# Fitting a nanobody to UPF0225 protein EKL30_08970

How does one small binder cover a surface that is both oily and charged? On UPF0225 protein EKL30_08970, from Pseudomonadota, the site in question mixes aromatic and aliphatic side chains with acidic and basic ones. Burying nonpolar surface usually pays, while burying a charge costs energy unless a partner replaces the displaced water.

All structures and outcomes here are computed, and none has been measured.

Target sequence: MQTKQDLNTCPCGGMIAGSSYAACCRPFIEGLQPAPSAEHLMRSRYTAYVMADVAYVRATWHPSTRPTDLVLESPGAPHAIRWLGLTVHSHTQLTDTQAQVMFTAKYREAGRAHRIKEHSRFVLESGQWFYVDGDVDFNQP

Starting nanobody: QLQLVESGGGLVQAGGSMRLSCAASRNLDNLIMGWHRQAPGKQRELVAKISGGSTIYADSVKGRFTISRDNTKNTVYLQMNSLKVEDTAVYYCAAFDVRNFARNWGQGTQVTVSS

The predicted pose of the binder on its target:
């Protein structure tokens, strides 16, 4: 599950449940087409985190909030966090150009499972959705 | 790029105390800070974590180790009391940024507990 070639089921779980990486996030991550909605973008960004694709994560981040120094651990490093899955709770289109997605991402670190819940905000600019920021709740450190 | 610098390790007799420090290159807002350790021949394990208002400790160190933070110095501490030989390990500071999911590690500091 740590390389693009090994991903039979998309790490994000799929817009259609159980979809492969190739049928779900790959077209967006590989730049074949823009994500058509905030949820598609959010799922593709999650998948990019799983694959440590820093370029895609940065490219889909709105410039006004993009971190200057983004470092992701290589997949499979012995001490790396390991993403366990994504649950999308809601996708709300606020206007033609503004949307929100609420999700929980689960990860494992040092034998313990953890959860991050985020209410993420997205904007559409020049035909492309961008992640802006979100309100993050992490139930345990 | 976030940098973490550990200090305070060294040699200590069993029953003794030692304090480790981890200085971050930026403020600690939105960071989950932690200490991990790796003993010879063992996998790296969590020792303690701290975020805003909560802490977590490994069972093996509860009651003996305390994690704390000083936001004005961008520093996290691990106070280690009642040290045992089995606490001997390289101790690593770790940060997890909850905004961008980035993970950073320090270089590690050796703690050796002699009997």
């Amino acid at each position: 599950m740590q390389t693009k070639q090994d991903l039979n089921t998309c790490p994000c779980g799929g817009m259609i449940a159980g979809s492969s990486y190739a049928a779900c996030c790959r077209p967006f991550i590989e730049g074949l087409q823009p994500a058509p909605s905030a949820e598609h973008l959010m799922r593709s960004r999650y998948t990019a985190y799983v694959m440590a694709d820093v370029a895609y994560v940065r490219a889909t981040w709105h410039p006004s909030t993009r971190p200057t120094d983004l470092v992701l651990e290589s997949p499979g490093a012995p001490h790396a966090i390991r993403w366990l899955g994504l649950t999308v709770h809601s996708h709300t289109q606020l206007t033609d150009t503004q949307a929100q997605v609420m999700f929980t991402a689960k990860y494992r670190e040092a034998g313990r499972a953890h959860r991050i819940k985020e209410h993420s905000r997205f904007v559409l600019e020049s035909g492309q959705w961008f992640y802006v920021d979100g309100d993050v709740d992490f139930n345990q450190p | 790029q976030l940098q973490l610098v550990e200090s305070g390790g060294g040699l200590v007799q069993a029953g003794g105390s030692m304090r480790l420090s981890c200085a971050a290159s930026r403020n600690l807002d939105n960071l989950i800070m932690g200490w991990h350790r790796q003993a010879p021949g063992k996998q790296r394990e969590l020792v303690a974590k701290i975020s805003g208002g909560s802490t977590i400790y490994a069972d093996s160190v509860k009651g003996r180790f305390t994690i704390s933070r000083d936001n004005t110095k961008n520093t996290v501490y691990l106070q280690m009391n009642s040290l045992k030989v089995e606490d001997t390990a390289v101790y690593y500071c770790a940060a997890f940024d909850v905004r961008n999911f980035a993970r950073n590690w320090g270089q590690g500091t050796q703690v050796t507990v002699s009997s």

Numbering is sequential along each chain, with no antibody scheme. The binder has 115 residues and meets the target through its three variable loops, CDR1 to CDR3, and part of its framework. Each variant is built on and compared with the parent sequence, the best design so far. Substitutions are always in the binder.

## Around the three variable loops

Q: Imagine a variant that differs from the starting design only by isoleucine 32 to methionine, in CDR1. How would its affinity compare?

A: Its predicted affinity is far lower, so isoleucine stays. Binder Ile32 rests against target Phe138 and Pro141, whereas the variant has no reliably modelled position on the target. Flexible methionine may fit less snugly than branched isoleucine, but no new contacts are available to confirm this.

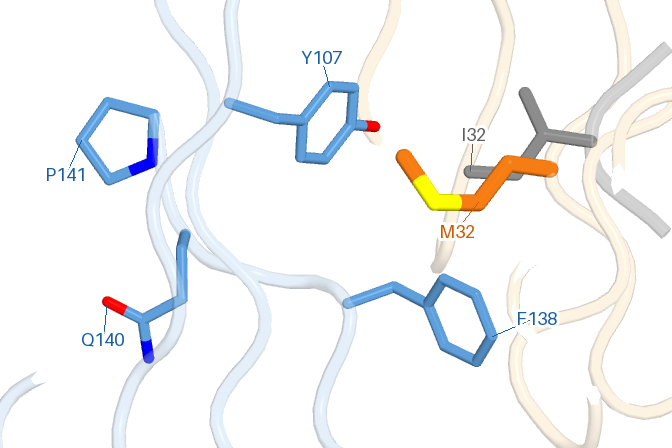
Isoleucine 32 to methionine, with the old side chain gray, the new one orange, and target Tyr107, Phe138, Gln140 and Pro141 blue. These views use one predicted model apiece and draw its polar contacts as dashes; the description keeps to bonds found in a majority of the models.

Q: Is asparagine 100 to glutamate, together with arginine 103 to glutamine, a favourable change in CDR3?

A: No, it is predicted to be unfavourable, and neither substitution is kept. Binder Asn100 lies against target Trp61 and Leu70, its backbone hydrogen-bonded to target Tyr49, while binder Arg103 forms a salt bridge with target Glu109. The variant cannot be placed with confidence, and either substitution could be responsible.

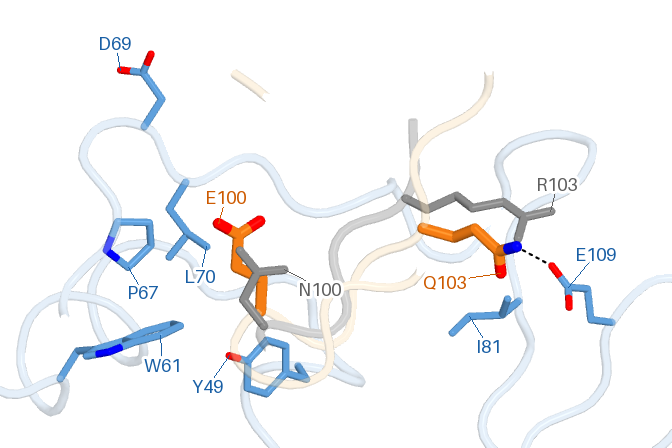
Asparagine 100 to glutamate and arginine 103 to glutamine, near target Tyr49, Trp61, Leu70 and Glu109.

Q: Would serine 54 to aspartate in CDR2, with arginine 99 to tyrosine in CDR3, hurt the binder's grip?

A: Yes, binding is expected to weaken, so the pair is dropped. Binder Ser54 only grazes target Pro141, and binder Arg99 hardly reaches target Trp61 and Tyr131. With the variant's placement uncertain, these faint contacts do not explain the loss.

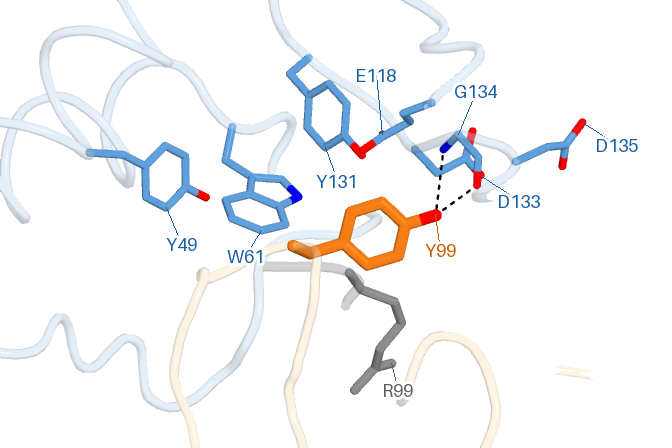
Arginine 99 to tyrosine, near target Trp61, Tyr131 and Gly134.

Q: Does serine 51 to tryptophan, in CDR2, enhance affinity over the parent sequence?

A: No, computed affinity is comparable, and serine remains. Both side chains lean on target Phe138. The much larger ring finds no additional partner, which may be why its bulk earns nothing.

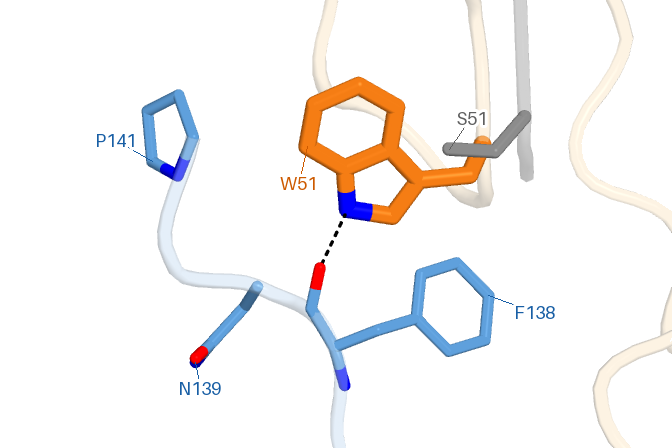
Serine 51 to tryptophan, beside target Phe138, Asn139 and Pro141.

Q: Which better describes the variant with asparagine 100 to glutamate alone: a stronger binder or a weaker one?

A: A weaker one, by prediction, so the parent sequence stands. Asparagine's contacts with target Tyr49, Trp61 and Leu70 give way to an uncertain binding arrangement. Glutamate is therefore unfavourable on its own, perhaps because a longer, charged side chain suits these largely nonpolar neighbours poorly.

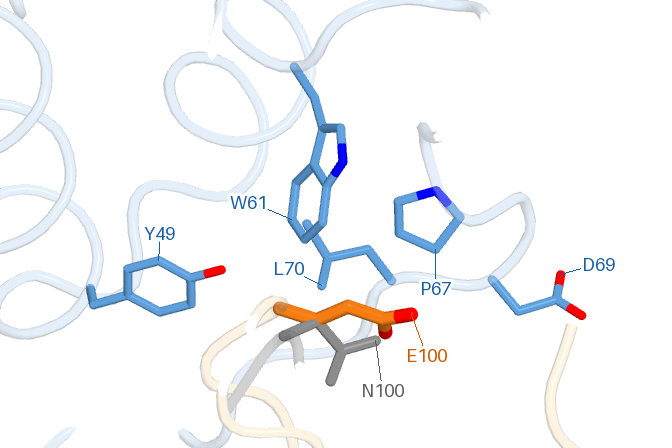
Asparagine 100 to glutamate, among target Tyr49, Trp61, Pro67, Asp69 and Leu70.

## The target's aromatic cluster

Q: If the binder carried isoleucine 50 to tryptophan in CDR2 and phenylalanine 101 to tryptophan in CDR3, would binding get stronger?

A: Yes, it is predicted to get far stronger, and both substitutions enter the parent sequence. Binder Phe101 touches target Tyr49, Trp83 and Ile116. Tryptophan keeps these partners and adds target Tyr46, Phe103 and Ala105, apparently filling a pocket between helix and strands.

Binder Ile50 brushes target Pro141, while its replacement has no persistent contact. Elsewhere, binder Gln1 loses its backbone hydrogen bond to target Asp69, and binder His36 parts from target Glu109. The contacts point to position 101 as the source of the gain, although this variant does not separate the two substitutions.

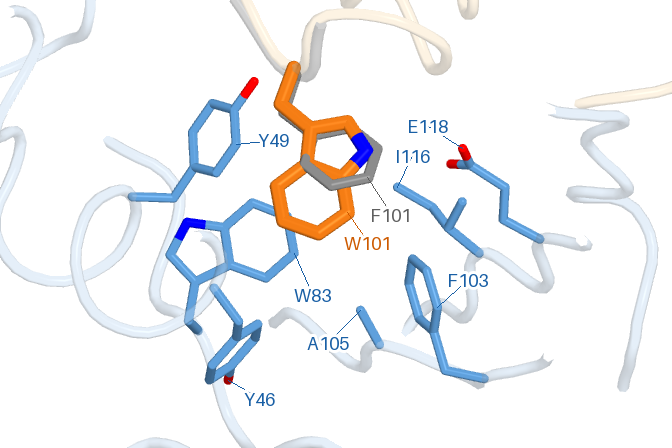
Phenylalanine 101 to tryptophan, among target Tyr46, Tyr49, Trp83, Phe103, Ala105 and Ile116.

Q: Picture this parent sequence with only tryptophan 101 to leucine. How would its affinity compare?

A: Modelled affinity is lower, so tryptophan stays. Leucine retains target Tyr49 and Trp83 but loses target Tyr46, Phe103, Ala105 and Ile116. Being hydrophobic seems insufficient here without the reach of a broad ring.

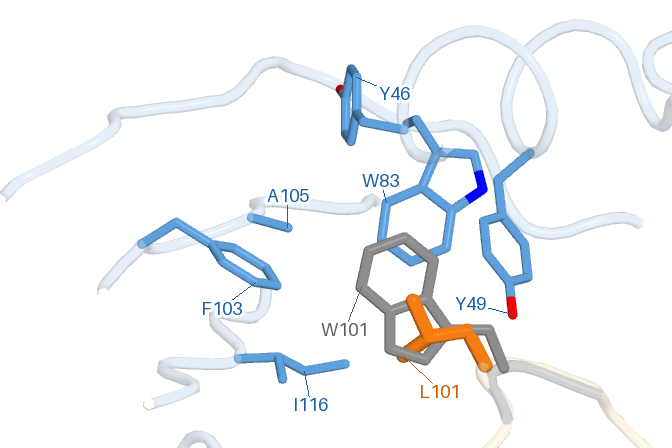
Tryptophan 101 to leucine, among target Tyr46, Tyr49, Trp83, Phe103, Ala105 and Ile116.

Q: Could you say whether tryptophan 101 to phenylalanine, with arginine 103 to glutamine, favours binding?

A: It is predicted to be very unfavourable and is set aside. In the parent sequence, binder Trp101 fills the pocket, while binder Arg103 pairs with target Glu73 and Glu109 and hydrogen-bonds to the backbone of target His79. No dependable complex emerges for the variant. The smaller ring and the missing charge may both contribute.

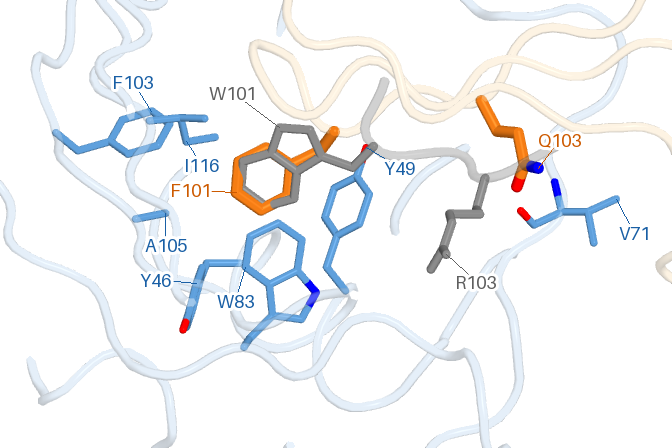
Tryptophan 101 to phenylalanine and arginine 103 to glutamine, near target Tyr46, Tyr49, Val71, Trp83 and Phe103.

## The flanks of the site

Q: Would asparagine 30 to glycine, in CDR1, loosen the binder's hold?

A: No, binding is expected to hold steady, and the parent sequence is unchanged. Both residues merely skim target Phe138, suggesting that this side chain contributes little to the interface.

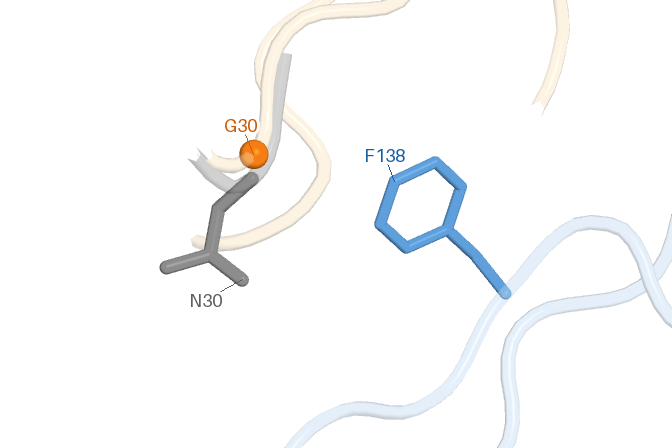
Asparagine 30 to glycine, beside target Phe138.

Q: Does the asparagine 100 to glutamine variant show enhanced affinity?

A: No, predicted affinity is greatly diminished, and the variant is discarded. Asparagine sits against target Trp61 and Leu70, but with glutamine the binder has no clear placement. Both side chains are neutral amides, differing by a single methylene, so extra length may be a problem even without charge.

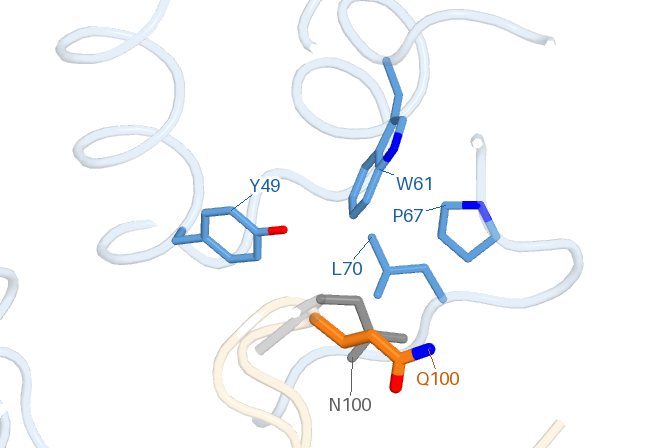
Asparagine 100 to glutamine, overlaid on the parent sequence's pose, with target Tyr49, Trp61, Pro67 and Leu70.

Q: Does isoleucine 56 to aspartate, in CDR2, make a stronger binder or a weaker one?

A: A stronger one, as computed, and it becomes the parent sequence. Isoleucine simply lies against target Arg112. Aspartate keeps that contact and adds a salt bridge, so the gain plausibly comes from giving the positive charge a negative partner.

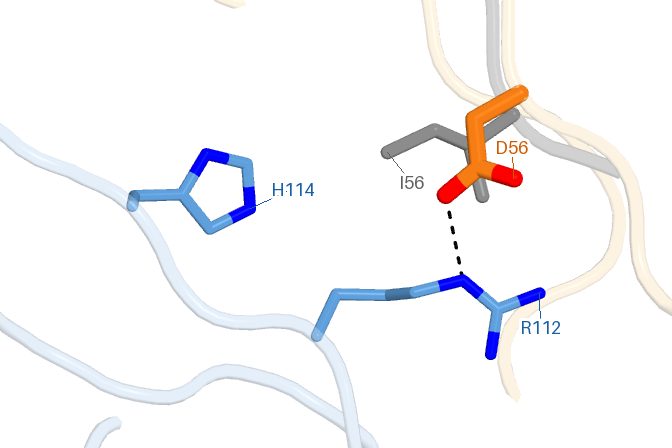
Isoleucine 56 to aspartate, beside target Arg112 and His114.

Q: If this parent sequence carried asparagine 100 to glutamate, would its binding strengthen?

A: No, it is predicted to weaken sharply, and glutamate is again rejected. The backbone hydrogen bond to target Tyr49 and the packing against target Trp61 disappear, leaving only glancing contact with target Tyr49, Leu70 and Leu72. Improvements elsewhere do not seem to make this spot more tolerant of a long, charged residue.

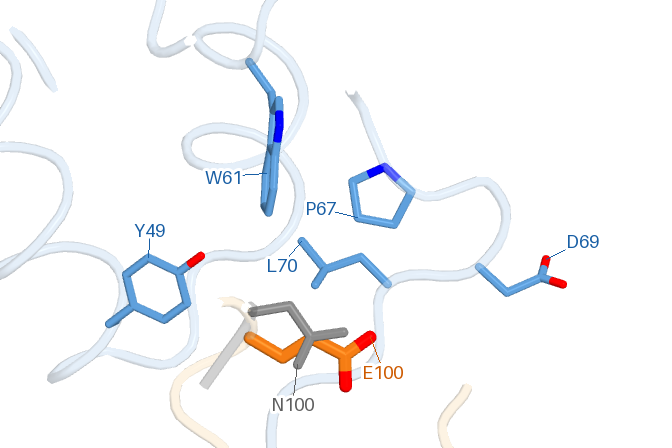
Asparagine 100 to glutamate, with target Tyr49, Trp61, Pro67, Asp69 and Leu70.

Q: Suppose the only difference is asparagine 100 to leucine. How would affinity compare?

A: Predicted affinity is higher, and leucine is carried forward. It preserves the backbone hydrogen bond to target Tyr49 and the contact with target Trp61, while exchanging target Leu70 for Pro67. Binder Ile32 also gains contact with target His114.

Leucine branches at the same carbon as asparagine and is similar in length, but nonpolar. A compact, oily niche would account for this result and for those with the longer glutamate and glutamine.

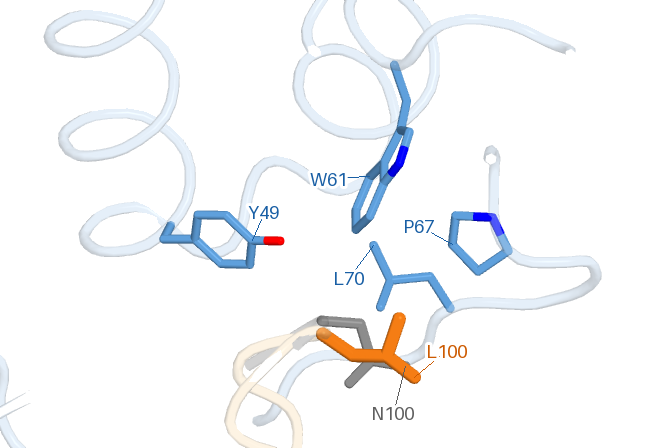
Asparagine 100 to leucine, among target Tyr49, Trp61, Pro67 and Leu70.

## Across the target's strands

Q: Is phenylalanine 96 to tyrosine, in CDR3, a favourable change?

A: No, it is modelled as strongly unfavourable, so phenylalanine stays. Tyrosine still meets target Ile81, Tyr107 and Ile116 but loses target Trp83. Binder Ile32, Arg44 and Leu46 also separate from target His114, His79 and Arg112, respectively. The added hydroxyl may be hard to accommodate in this nonpolar patch, nudging the whole binder aside.

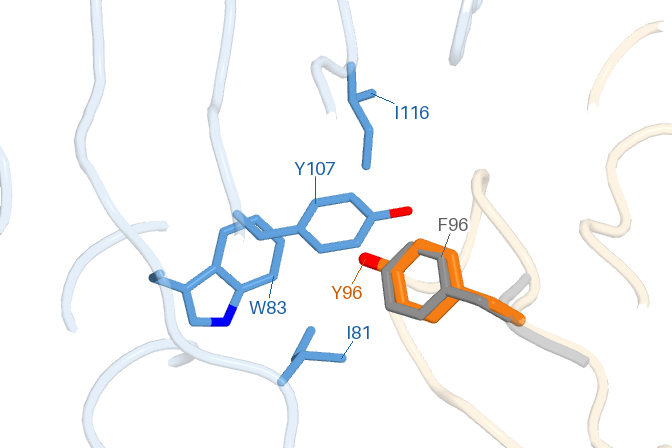
Phenylalanine 96 to tyrosine, among target Ile81, Trp83, Tyr107 and Ile116.

Q: Would isoleucine 32 to tyrosine, combined with tryptophan 101 to arginine, hurt the binder's grip?

A: Yes, predicted binding weakens, and neither is adopted. Binder Tyr32 keeps target Phe138 and hydrogen-bonds to its backbone, but loses target His114. Binder Arg101 forms a salt bridge with target Glu118, yet approaches the like charge of target Arg45 and retains only Tyr49 and Trp83 of the target's pocket. Binder Phe96 also loses target Trp83. The new polar bonds apparently fail to repay these costs, though each substitution's share is unknown.

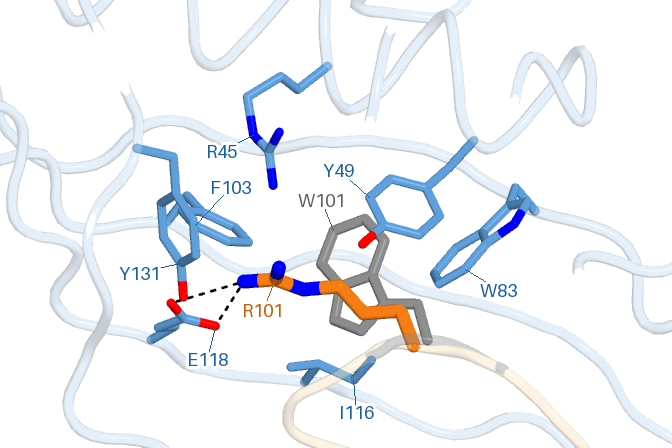
Tryptophan 101 to arginine, near target Arg45, Tyr49, Trp83 and Glu118.

Q: Does aspartate 56 to tyrosine enhance affinity over the parent sequence?

A: No, computed affinity is diminished, so aspartate remains. Tyrosine touches target Arg112 without a salt bridge, and that arginine also loses its contact with binder Leu46 and its hydrogen bond to the backbone of binder Tyr57. Binder Ser51 gains a hydrogen bond to the backbone of target Phe138, while binder Ile32 leaves target His114. As with isoleucine, packing alone seems worth less than charge pairing.

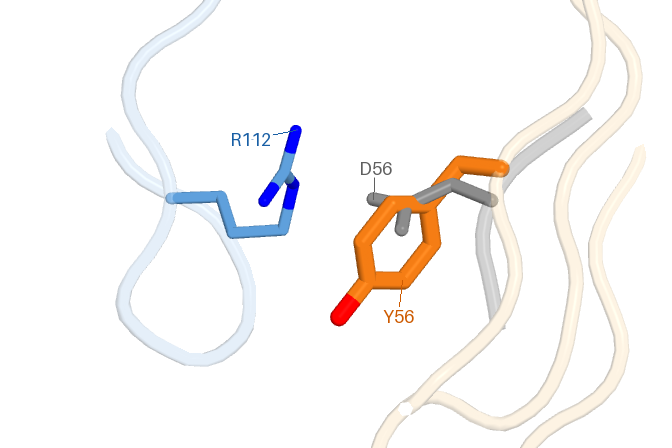
Aspartate 56 to tyrosine, beside target Arg112.

Q: Which better describes the variant with arginine 99 to tyrosine and tryptophan 101 to tyrosine: stronger or weaker?

A: Weaker, by prediction, and the parent sequence stands. Binder Tyr99 keeps target Val136 but lacks the hydrogen bond that arginine now makes to the backbone of target Gly134. Binder Tyr101 hydrogen-bonds to target Glu118 but no longer reaches target Tyr46 or Ala105. Binder Ile32 and Arg103 also lose packing against target His114 and Glu73, respectively. An underfilled pocket is a plausible cause, but either substitution may contribute.

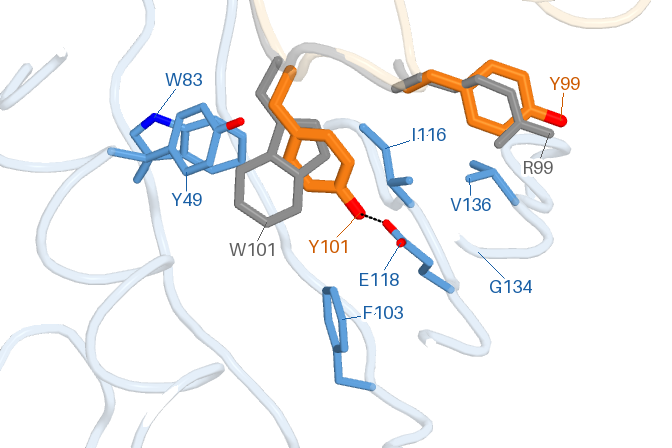
Tryptophan 101 to tyrosine and arginine 99 to tyrosine, near target Tyr49, Trp83, Glu118, Gly134 and Val136.

## The interface as a whole

The best design carries isoleucine 50 to tryptophan, isoleucine 56 to aspartate, asparagine 100 to leucine and phenylalanine 101 to tryptophan. It is predicted to bind far better than the start, with a confidently modelled interface.

Final sequence: QLQLVESGGGLVQAGGSMRLSCAASRNLDNLIMGWHRQAPGKQRELVAKWSGGSTDYADSVKGRFTISRDNTKNTVYLQMNSLKVEDTAVYYCAAFDVRLWARNWGQGTQVTVSS

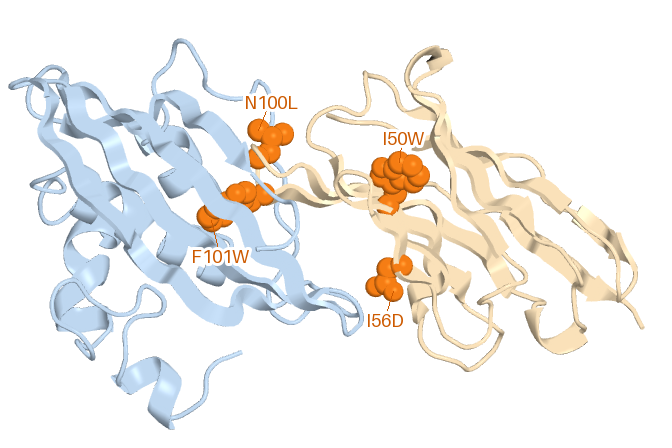
The final complex, with the target pale blue, the binder pale orange and the side chains that differ from the start as orange spheres.

The predictions favour a hydrophobic core supplied by CDR3. Binder position 101 does best with tryptophan, spanning the pocket around target Tyr46, Tyr49, Trp83 and Phe103. Binder position 100 prefers compact, nonpolar leucine beside target Trp61, and position 96 prefers phenylalanine to tyrosine. In CDR1, isoleucine suits position 32, against target Phe138.

Around that core, they favour complementary charges. The clearest case is binder Asp56 opposite target Arg112. Binder Arg103 pairs with target Glu73 and Glu109, and binder Lys49 with target Glu109, although neither is tested in isolation. The substitutions tried at binder positions 30 and 51 make little difference, and the value of binder Trp50 is unresolved.

The changes to avoid in the binder, on these predictions, are glutamate or glutamine at 100, tyrosine at 96, methionine at 32, loss of the negative charge at 56, and a side chain at 101 that leaves the pocket partly empty.